The starting design was a 120-residue nanobody (VHH) modelled against a mostly helical face of the flagellar protein FliT from Brevibacillus massiliensis. Every structure and outcome here was computed, so each verdict describes the quality of a predicted interface that no experiment has checked.

Target sequence: MMETALEPLLERLLALTLDLEKCVNDPQEEPEEWVKIFEERQGVMDSISSMLANGEVLSEPLKHKYVEKAYHCDQKILPVLNRRKEELAAKIGQLNRRKTANLQYHGYGNFASYGAFFDQKN

Starting nanobody: EVQLVESGGGLVQAGGSLRLSCAASGFTLSKYLTTWYRQAPGKEREWVAAILPDGFTLYADSVKGRFTISRDNSKNTVYLQMNSLKPEDTAVYYCNVQSGTRSSPKFNYWGQGTQVTVSS

In silico complex, binder last:
């Protein structure tokens, strides 16, 4: 049985997703902390995607243990995150559009990546 | 031309140390997932340590606490510091660099390998 880095990467994906949930639910956390976690998570997702593209197989146990849990956690995060972005924009008027666009890009791109994980067929 | 060249292997007594190098040319190493693998005679190739583009590191359970992966971007080189070596670490060690996503072409290159032999 070949041991691979796939499961450790999946474990980190879930851990970062849980950290993000804590961060977005903390009213004292600044948006820069959300972006940092999103960027770290995107790097992990890119590495997982690379392993899958190069022949690694994402087994059903691994999907259940990590991907499904991260996906369900993201379903809870996204509405909170969107509400926080709207409140921030309303509070400080015309927030720099680049900042707002960057947060939207990082947040919404992750759901597309989850779709790729679930679309793998063996 | 893309090249990965491993070096630093050799014969060492149990408990000793070696540092392997994986020098890359033809591309910027820090943009890719870099993984050290090893293959002992009669066994399948297995991963040992990995470093992500952002610098995050991962280790197989069999080497945690003994091996350290690192990257020097100015030298376009990844290292594997191997301490407290055991006869079970005897293998050919390979450097692998890979990338690939739904929207990107595959990138997957291997070095030629460097032999590490740990005597008891």
């Amino acid at each position: 049985m070949m041991e691979t880095a796939l499961e450790p990467l999946l474990e980190r994906l879930l851990a970062l997703t849980l950290d993000l949930e804590k961060c977005v639910n903390d009213p004292q956390e600044e948006p820069e902390e959300w972006v940092k976690i999103f960027e770290e998570r995107q790097g992990v997702m890119d590495s997982i995607s690379s392993m899958l593209a190069n022949g690694e197989v994402l087994s059903e146990p691994l999907k259940h243990k990590y991907v499904e849990k991260a996906y369900h956690c993201d379903q809870k995060i996204l509405p909170v995150l969107n509400r926080r972005k709207e409140e921030l924009a309303a509070k400080i008027g015309q927030l720099n559009r680049r900042k707002t666009a960057n947060l939207q890009y990082h947040g919404y791109g992750n759901f597309a990546s989850y779709g790729a994980f679930f679309d793998q067929k063996n | 031309e893309v090249q990965l060249v491993e070096s630093g292997g050799g014969l060492v007594q149990a408990g000793g140390s070696l540092r392997l190098s994986c020098a890359a040319s033809g591309f910027t190493l820090s943009k890719y997932l870099t993984t050290w693998y090893r293959q002992a005679p009669g066994k399948e190739r297995e991963w040992v340590a990995a470093i992500l583009p952002d610098g995050f590191t991962l280790y197989a359970d069999s080497v945690k606490g003994r091996f350290t992966i690192s990257r020097d971007n100015s030298k376009n080189t990844v290292y594997l510091q191997m301490n407290s070596l055991k006869p079970e670490d005897t293998a050919v060690y390979y450097c692998n660099v890979q990338s690939g996503t739904r929207s990107s072409p595959k990138f997957n290159y291997w070095g030629q390998g460097t032999q590490v032999t740990v005597s008891s």

Residues are numbered sequentially along each chain, without an antibody numbering scheme. The binder's framework residue W47 lay against target E3, T4, A5 and P8 and hydrogen-bonded to the T4 backbone, while binder E46 sat near the similarly charged E3. In CDR2, L58 rested on target P8 and L9, F56 on R12, and L52 on L9, V44 and S47. L33 of CDR1 also met target S47.

CDR3 made more polar contacts. Its Q98 hydrogen-bonded to target S50, N54 and the M51 backbone. The main chain of S99 bonded to S50 and N54, and that of G100 to the S50 backbone. Binder K106 and N108 engaged target A53 and N54, respectively.

The first candidate, L33G+P53V+R102K, was computed to be strongly unfavorable. Beforehand, binder L33 had rested on target S47, P53 had grazed the same serine, and R102 had made no steady contact. The variant could not be placed on FliT with confidence, so its contacts were unknown. Glycine removes the leucine's packing surface, and replacing proline loosens a loop's backbone. Either might have mattered, but the swaps were not separated.

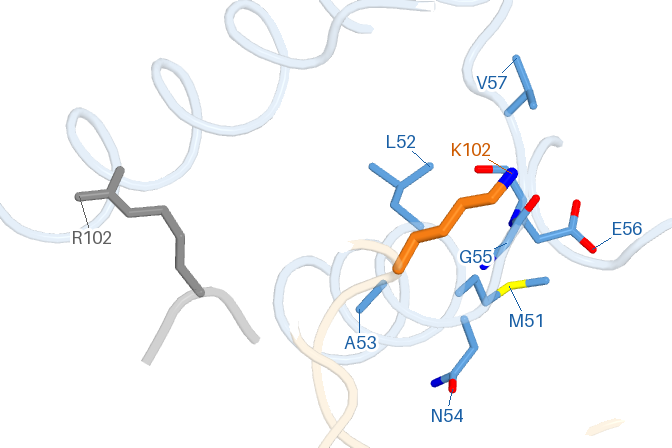
The R102K swap overlaid on the earlier pose near target A53, N54 and E56, with the old side chain in gray, the new one in orange and target residues in blue. In every panel, a dashed line is a polar contact in that particular model; the text follows the consensus of the predictions, so the two can differ.

G100Y, tried alone on the starting design, was expected to reduce affinity sharply. This CDR3 glycine had shared a backbone-to-backbone hydrogen bond with target S50, and with tyrosine no reliable pose emerged. Glycine lets a loop approach a helix closely and adopt angles that other residues resist, so the ring may have demanded space or a backbone shape that was unavailable.

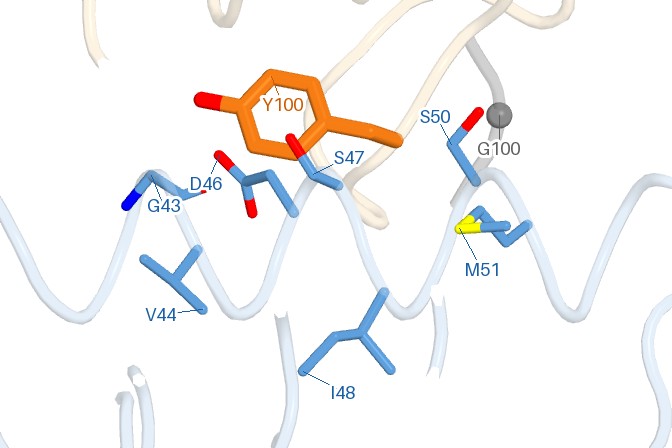
G100Y laid onto the earlier pose, beside target D46, S47, S50 and M51.

Next came P53Y+L58Y+R102Y, computed to be highly unfavorable. Of the original binder residues, only L58 had been well seated, against target P8 and L9, and the variant had no trustworthy placement. Tyrosine could have been too long for that nonpolar patch, although losing the proline or changing position 102 could also have contributed.

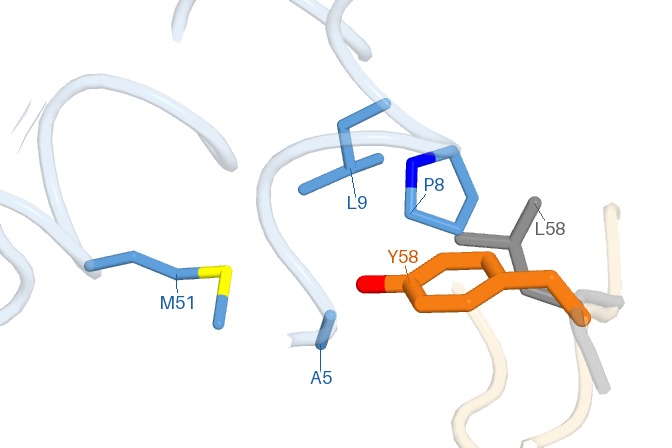
L58Y with target A5, P8, L9 and M51.

The candidate L52V+L58I+R102K was expected to enhance affinity, and it became the working design. Binder I58 kept the contacts with target P8 and L9 and added A5. The shorter V52 only brushed target L9, G43 and S47, where leucine had packed against L9, V44 and S47. K102 lightly touched target A116 and Q120.

Elsewhere, binder Q98 gained packing against target N54, Q98 and S99 lost their hydrogen bonds to S50, and binder E46 no longer sat close to target E3. Isoleucine branches nearer the backbone than leucine and may have fitted the patch around P8 better, and separating two negative charges may have helped too. No single swap could be credited, and all three were carried forward.

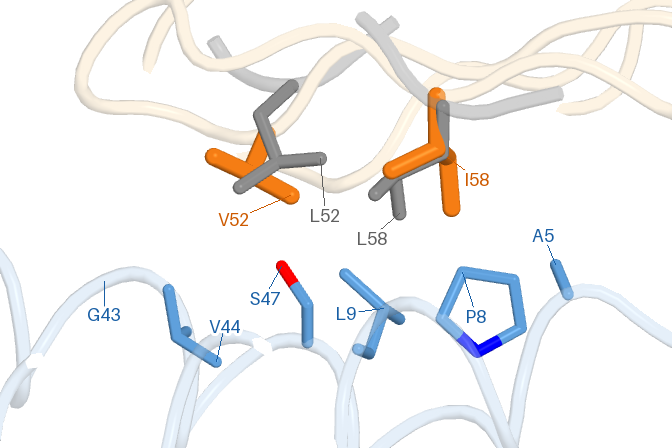
L58I and L52V among target A5, P8, L9, G43, V44 and S47.

On this new background, L33I+D54E+F107V was computed to be unfavorable by a wide margin. In the working design, binder L33 lay against target S47 and M51, binder D54 touched target E40 despite their shared charge, and F107 skimmed target N54. The variant gave no dependable pose for comparison. Isoleucine and valine both put bulk close to the backbone, which might have disturbed CDR1 or CDR3, but the cause remained unresolved.

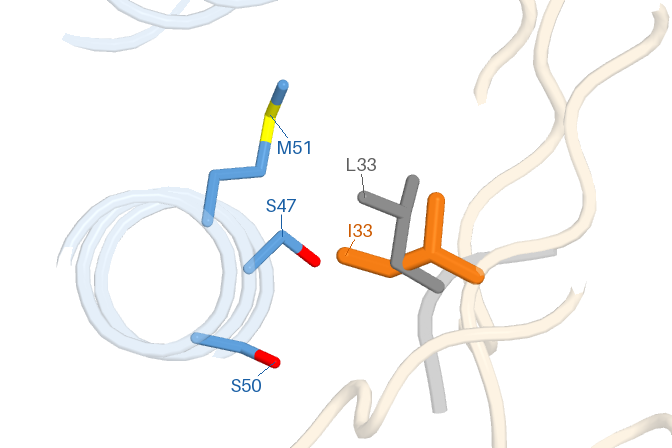
L33I beside target S47, S50 and M51.

The single swap L33F was expected to reduce affinity greatly. The phenylalanine still met target S47 and M51 and now reached L9 as well. However, binder T101 lost its packing against target D46, and K106 lost its hydrogen bond to the A53 backbone. The close approach of binder D54 to the like-charged target E40 also disappeared. One reading is that the larger ring shifted the nanobody, gaining a local contact at the expense of the fit of CDR3.

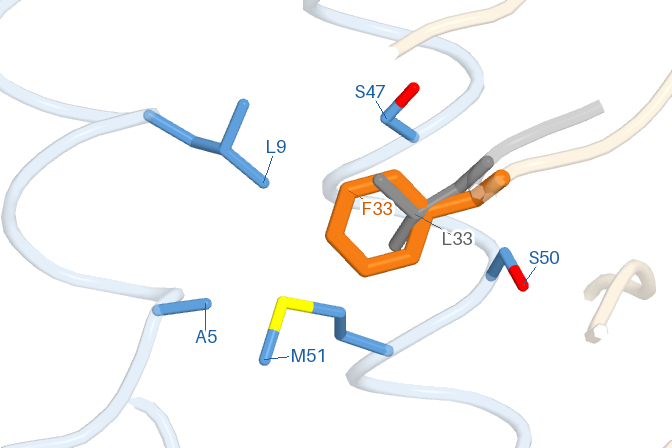
L33F with target L9, S47 and M51 among the surrounding residues.

S99K+G100R+F107M, all within CDR3, was computed to be very unfavorable. The backbone of binder S99 had bonded to target N54, G100 had lain lightly against S49, S50 and A53, and F107 had made glancing contact with N54. No convincing arrangement was found afterward. Two long, positively charged side chains may have been hard to accommodate so near the helix. That agreed with the G100Y result, though this candidate did not isolate the glycine.

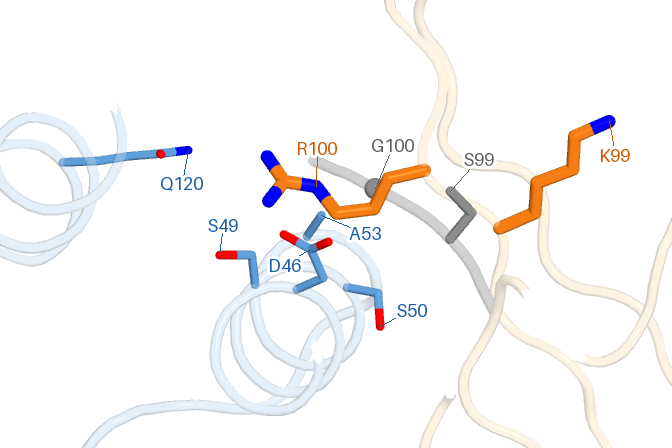
G100R and S99K superimposed on the earlier pose, with target D46, S49, S50, A53 and Q120.

For V52T+F56Q+F107M, a large reduction in affinity was expected. Binder V52 had been at the edge of contact with target L9, G43 and S47, F56 had leaned on R12, and F107 had just reached N54. The variant's position on FliT was too uncertain to read. Both CDR2 swaps replaced nonpolar groups with polar ones, which are costly to bury without hydrogen-bond partners. This was a plausible cause, but the blame could not be divided among the three swaps.

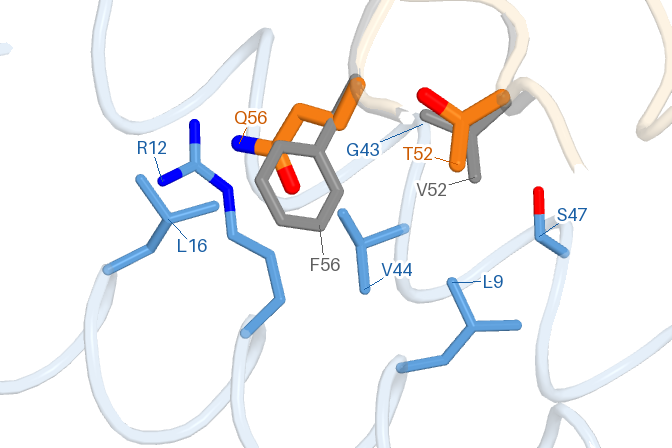
F56Q and V52T placed on the earlier pose near target L9, R12, G43 and S47.

F56V by itself was computed to be strongly unfavorable. The binder's phenylalanine had packed against target R12, and with valine the complex could no longer be modelled confidently. An aromatic ring offers a broad face to arginine's long chain and flat guanidinium group. Valine probably lacked the reach to replace it, and its side chain had no hydrogen bond to offer instead.

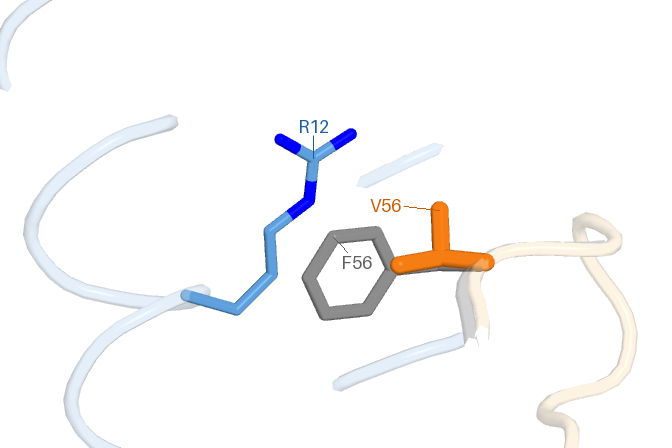
F56V overlaid on the earlier pose next to target R12.

L33F+G100N+N108Q was expected to reduce affinity severely. Binder L33 had rested on target S47 and M51, G100 had skirted S49, S50 and A53, and N108 had sat against N54. No credible complex was obtained. Since L33F had been damaging alone, it could have accounted for the decline, leaving the other swaps hard to judge.

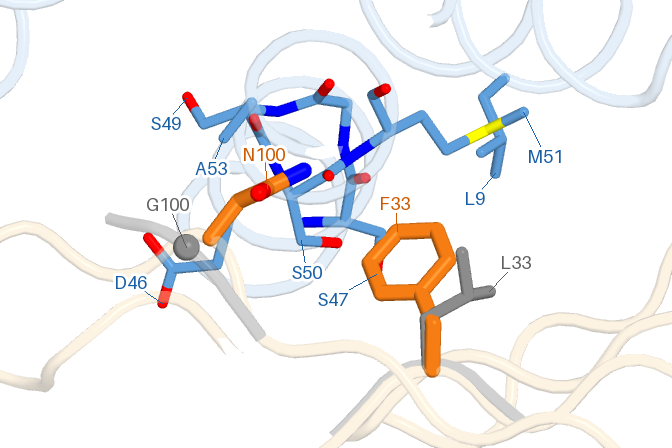
L33F and G100N set onto the earlier pose, among target L9, S47, S50, M51 and A53.

S99N was expected to leave affinity about unchanged, and it was not kept. Binder S99 had hydrogen-bonded to target N54 through its backbone, whereas N99 made only faint contact with S50 and N54. That bond therefore seemed dispensable here, and the position accepted another small polar residue.

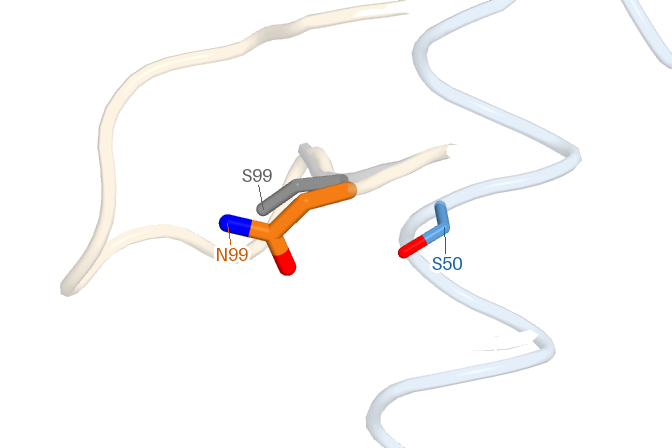
S99N beside target S50.

D54E+F56N+F107M was computed to be roughly neutral, so the working design stood. Binder D54 had lain against the like-charged target E40, and the longer E54 spread across E39, E40 and G43. N56 exchanged the ring's packing on target R12 for a hydrogen bond, while M107 grazed target N54 as phenylalanine had. Binder V52 gained packing against target G43, and T101 lost it against D46. The gains and losses may have cancelled. Evidently D54E and F107M, both present in earlier unfavorable candidates, could be tolerated in some combinations.

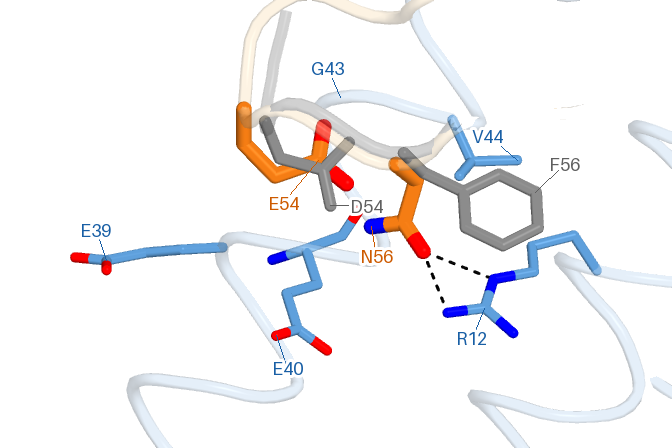
D54E and F56N with target R12, E39, E40 and G43.

The candidate D54N was computed to be highly unfavorable. The binder's aspartate had touched target E40, and neutralizing it should have eased their repulsion, yet the variant had no reliable placement. The contacts did not explain this. The negative charge, which glutamate had preserved, may have played some other useful role.

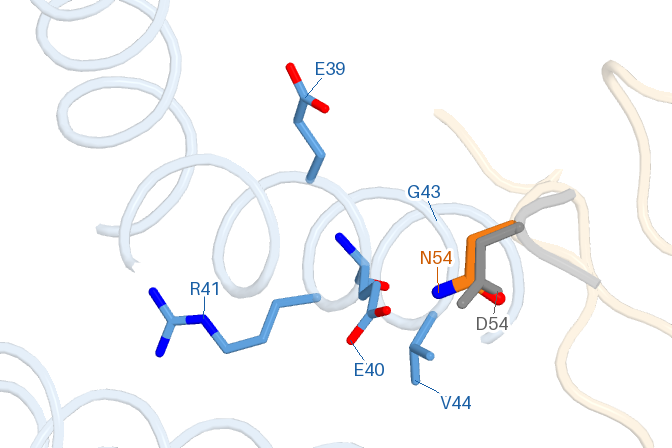
D54N laid onto the earlier pose near target E39, E40 and R41.

Q98S was expected to reduce affinity substantially. Binder Q98 had packed against target N54, whereas S98 made a backbone hydrogen bond to S50. Binder D54 gained a salt bridge with target R12, but W47 lost its packing against target E3 and P8, and S99 lost its bond to target N54. Such distant changes suggested that shortening the glutamine let the whole nanobody shift, at a cost the new polar contacts could not repay.

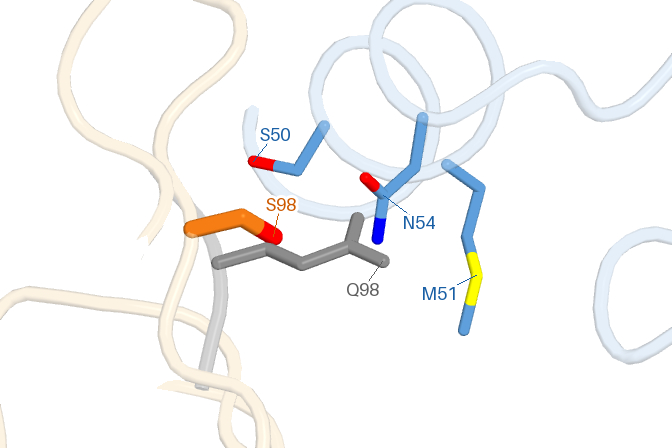
Q98S with target S50, M51 and N54.

F56Y was computed to be favorable and was taken into the working design. Tyrosine leaned on target R12 just as phenylalanine had, so the contacts alone did not account for the gain. Keeping the aromatic face while adding a hydroxyl may have suited the polar surroundings of an arginine.

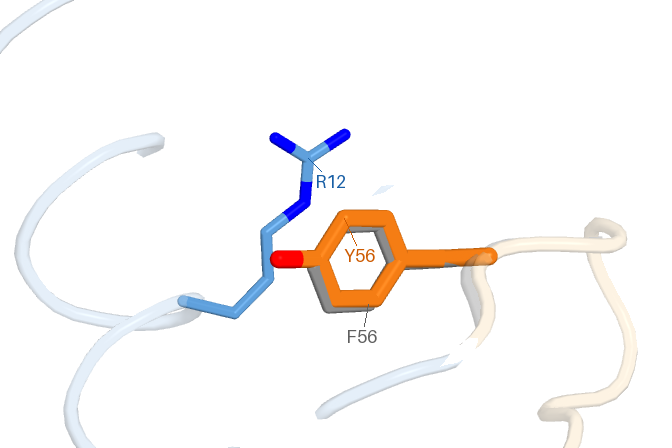
F56Y against target R12.

The best design overall carried L52V+F56Y+L58I+R102K. It was computed to be far more favorable than the start, with moderate confidence in its predicted interface.

Final nanobody: EVQLVESGGGLVQAGGSLRLSCAASGFTLSKYLTTWYRQAPGKEREWVAAIVPDGYTIYADSVKGRFTISRDNSKNTVYLQMNSLKPEDTAVYYCNVQSGTKSSPKFNYWGQGTQVTVSS

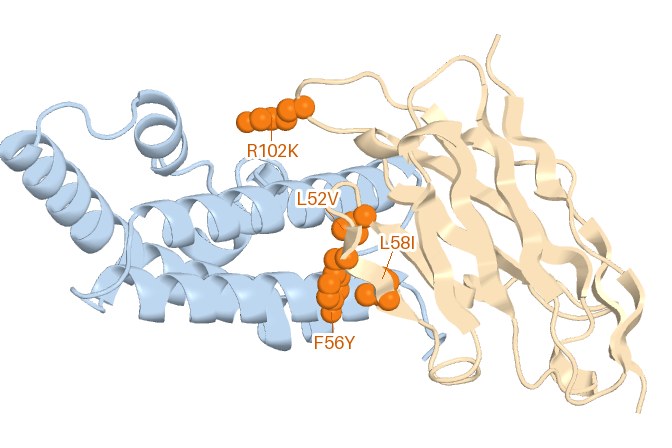
The whole final complex, with FliT in pale blue, the nanobody in pale orange and the side chains that differ from the start as orange spheres.

On this face of FliT, the predictions favored nonpolar cover for target A5, P8 and L9, supplied by binder W47, which was never varied, and I58. Isoleucine at 58 and valine at 52 were supported only as a set with K102. Against target R12, binder position 56 did best with an aromatic ring, especially tyrosine. Valine there was strongly disfavored, while a hydrogen-bonding asparagine was tolerated in one combination. Position 33, facing target S47 and M51, fared best as leucine, and phenylalanine was disfavored despite its extra contact.

Along the target helix from D46 to N54, the predictions favored a close-fitting CDR3, with glutamine at binder position 98, a small polar residue at 99 and glycine at 100, supported by T101 and residues 106 to 108. They argued against shortening Q98 to serine, adding bulk at 100, or neutralizing binder D54 to asparagine, even though it sat beside a negatively charged target residue.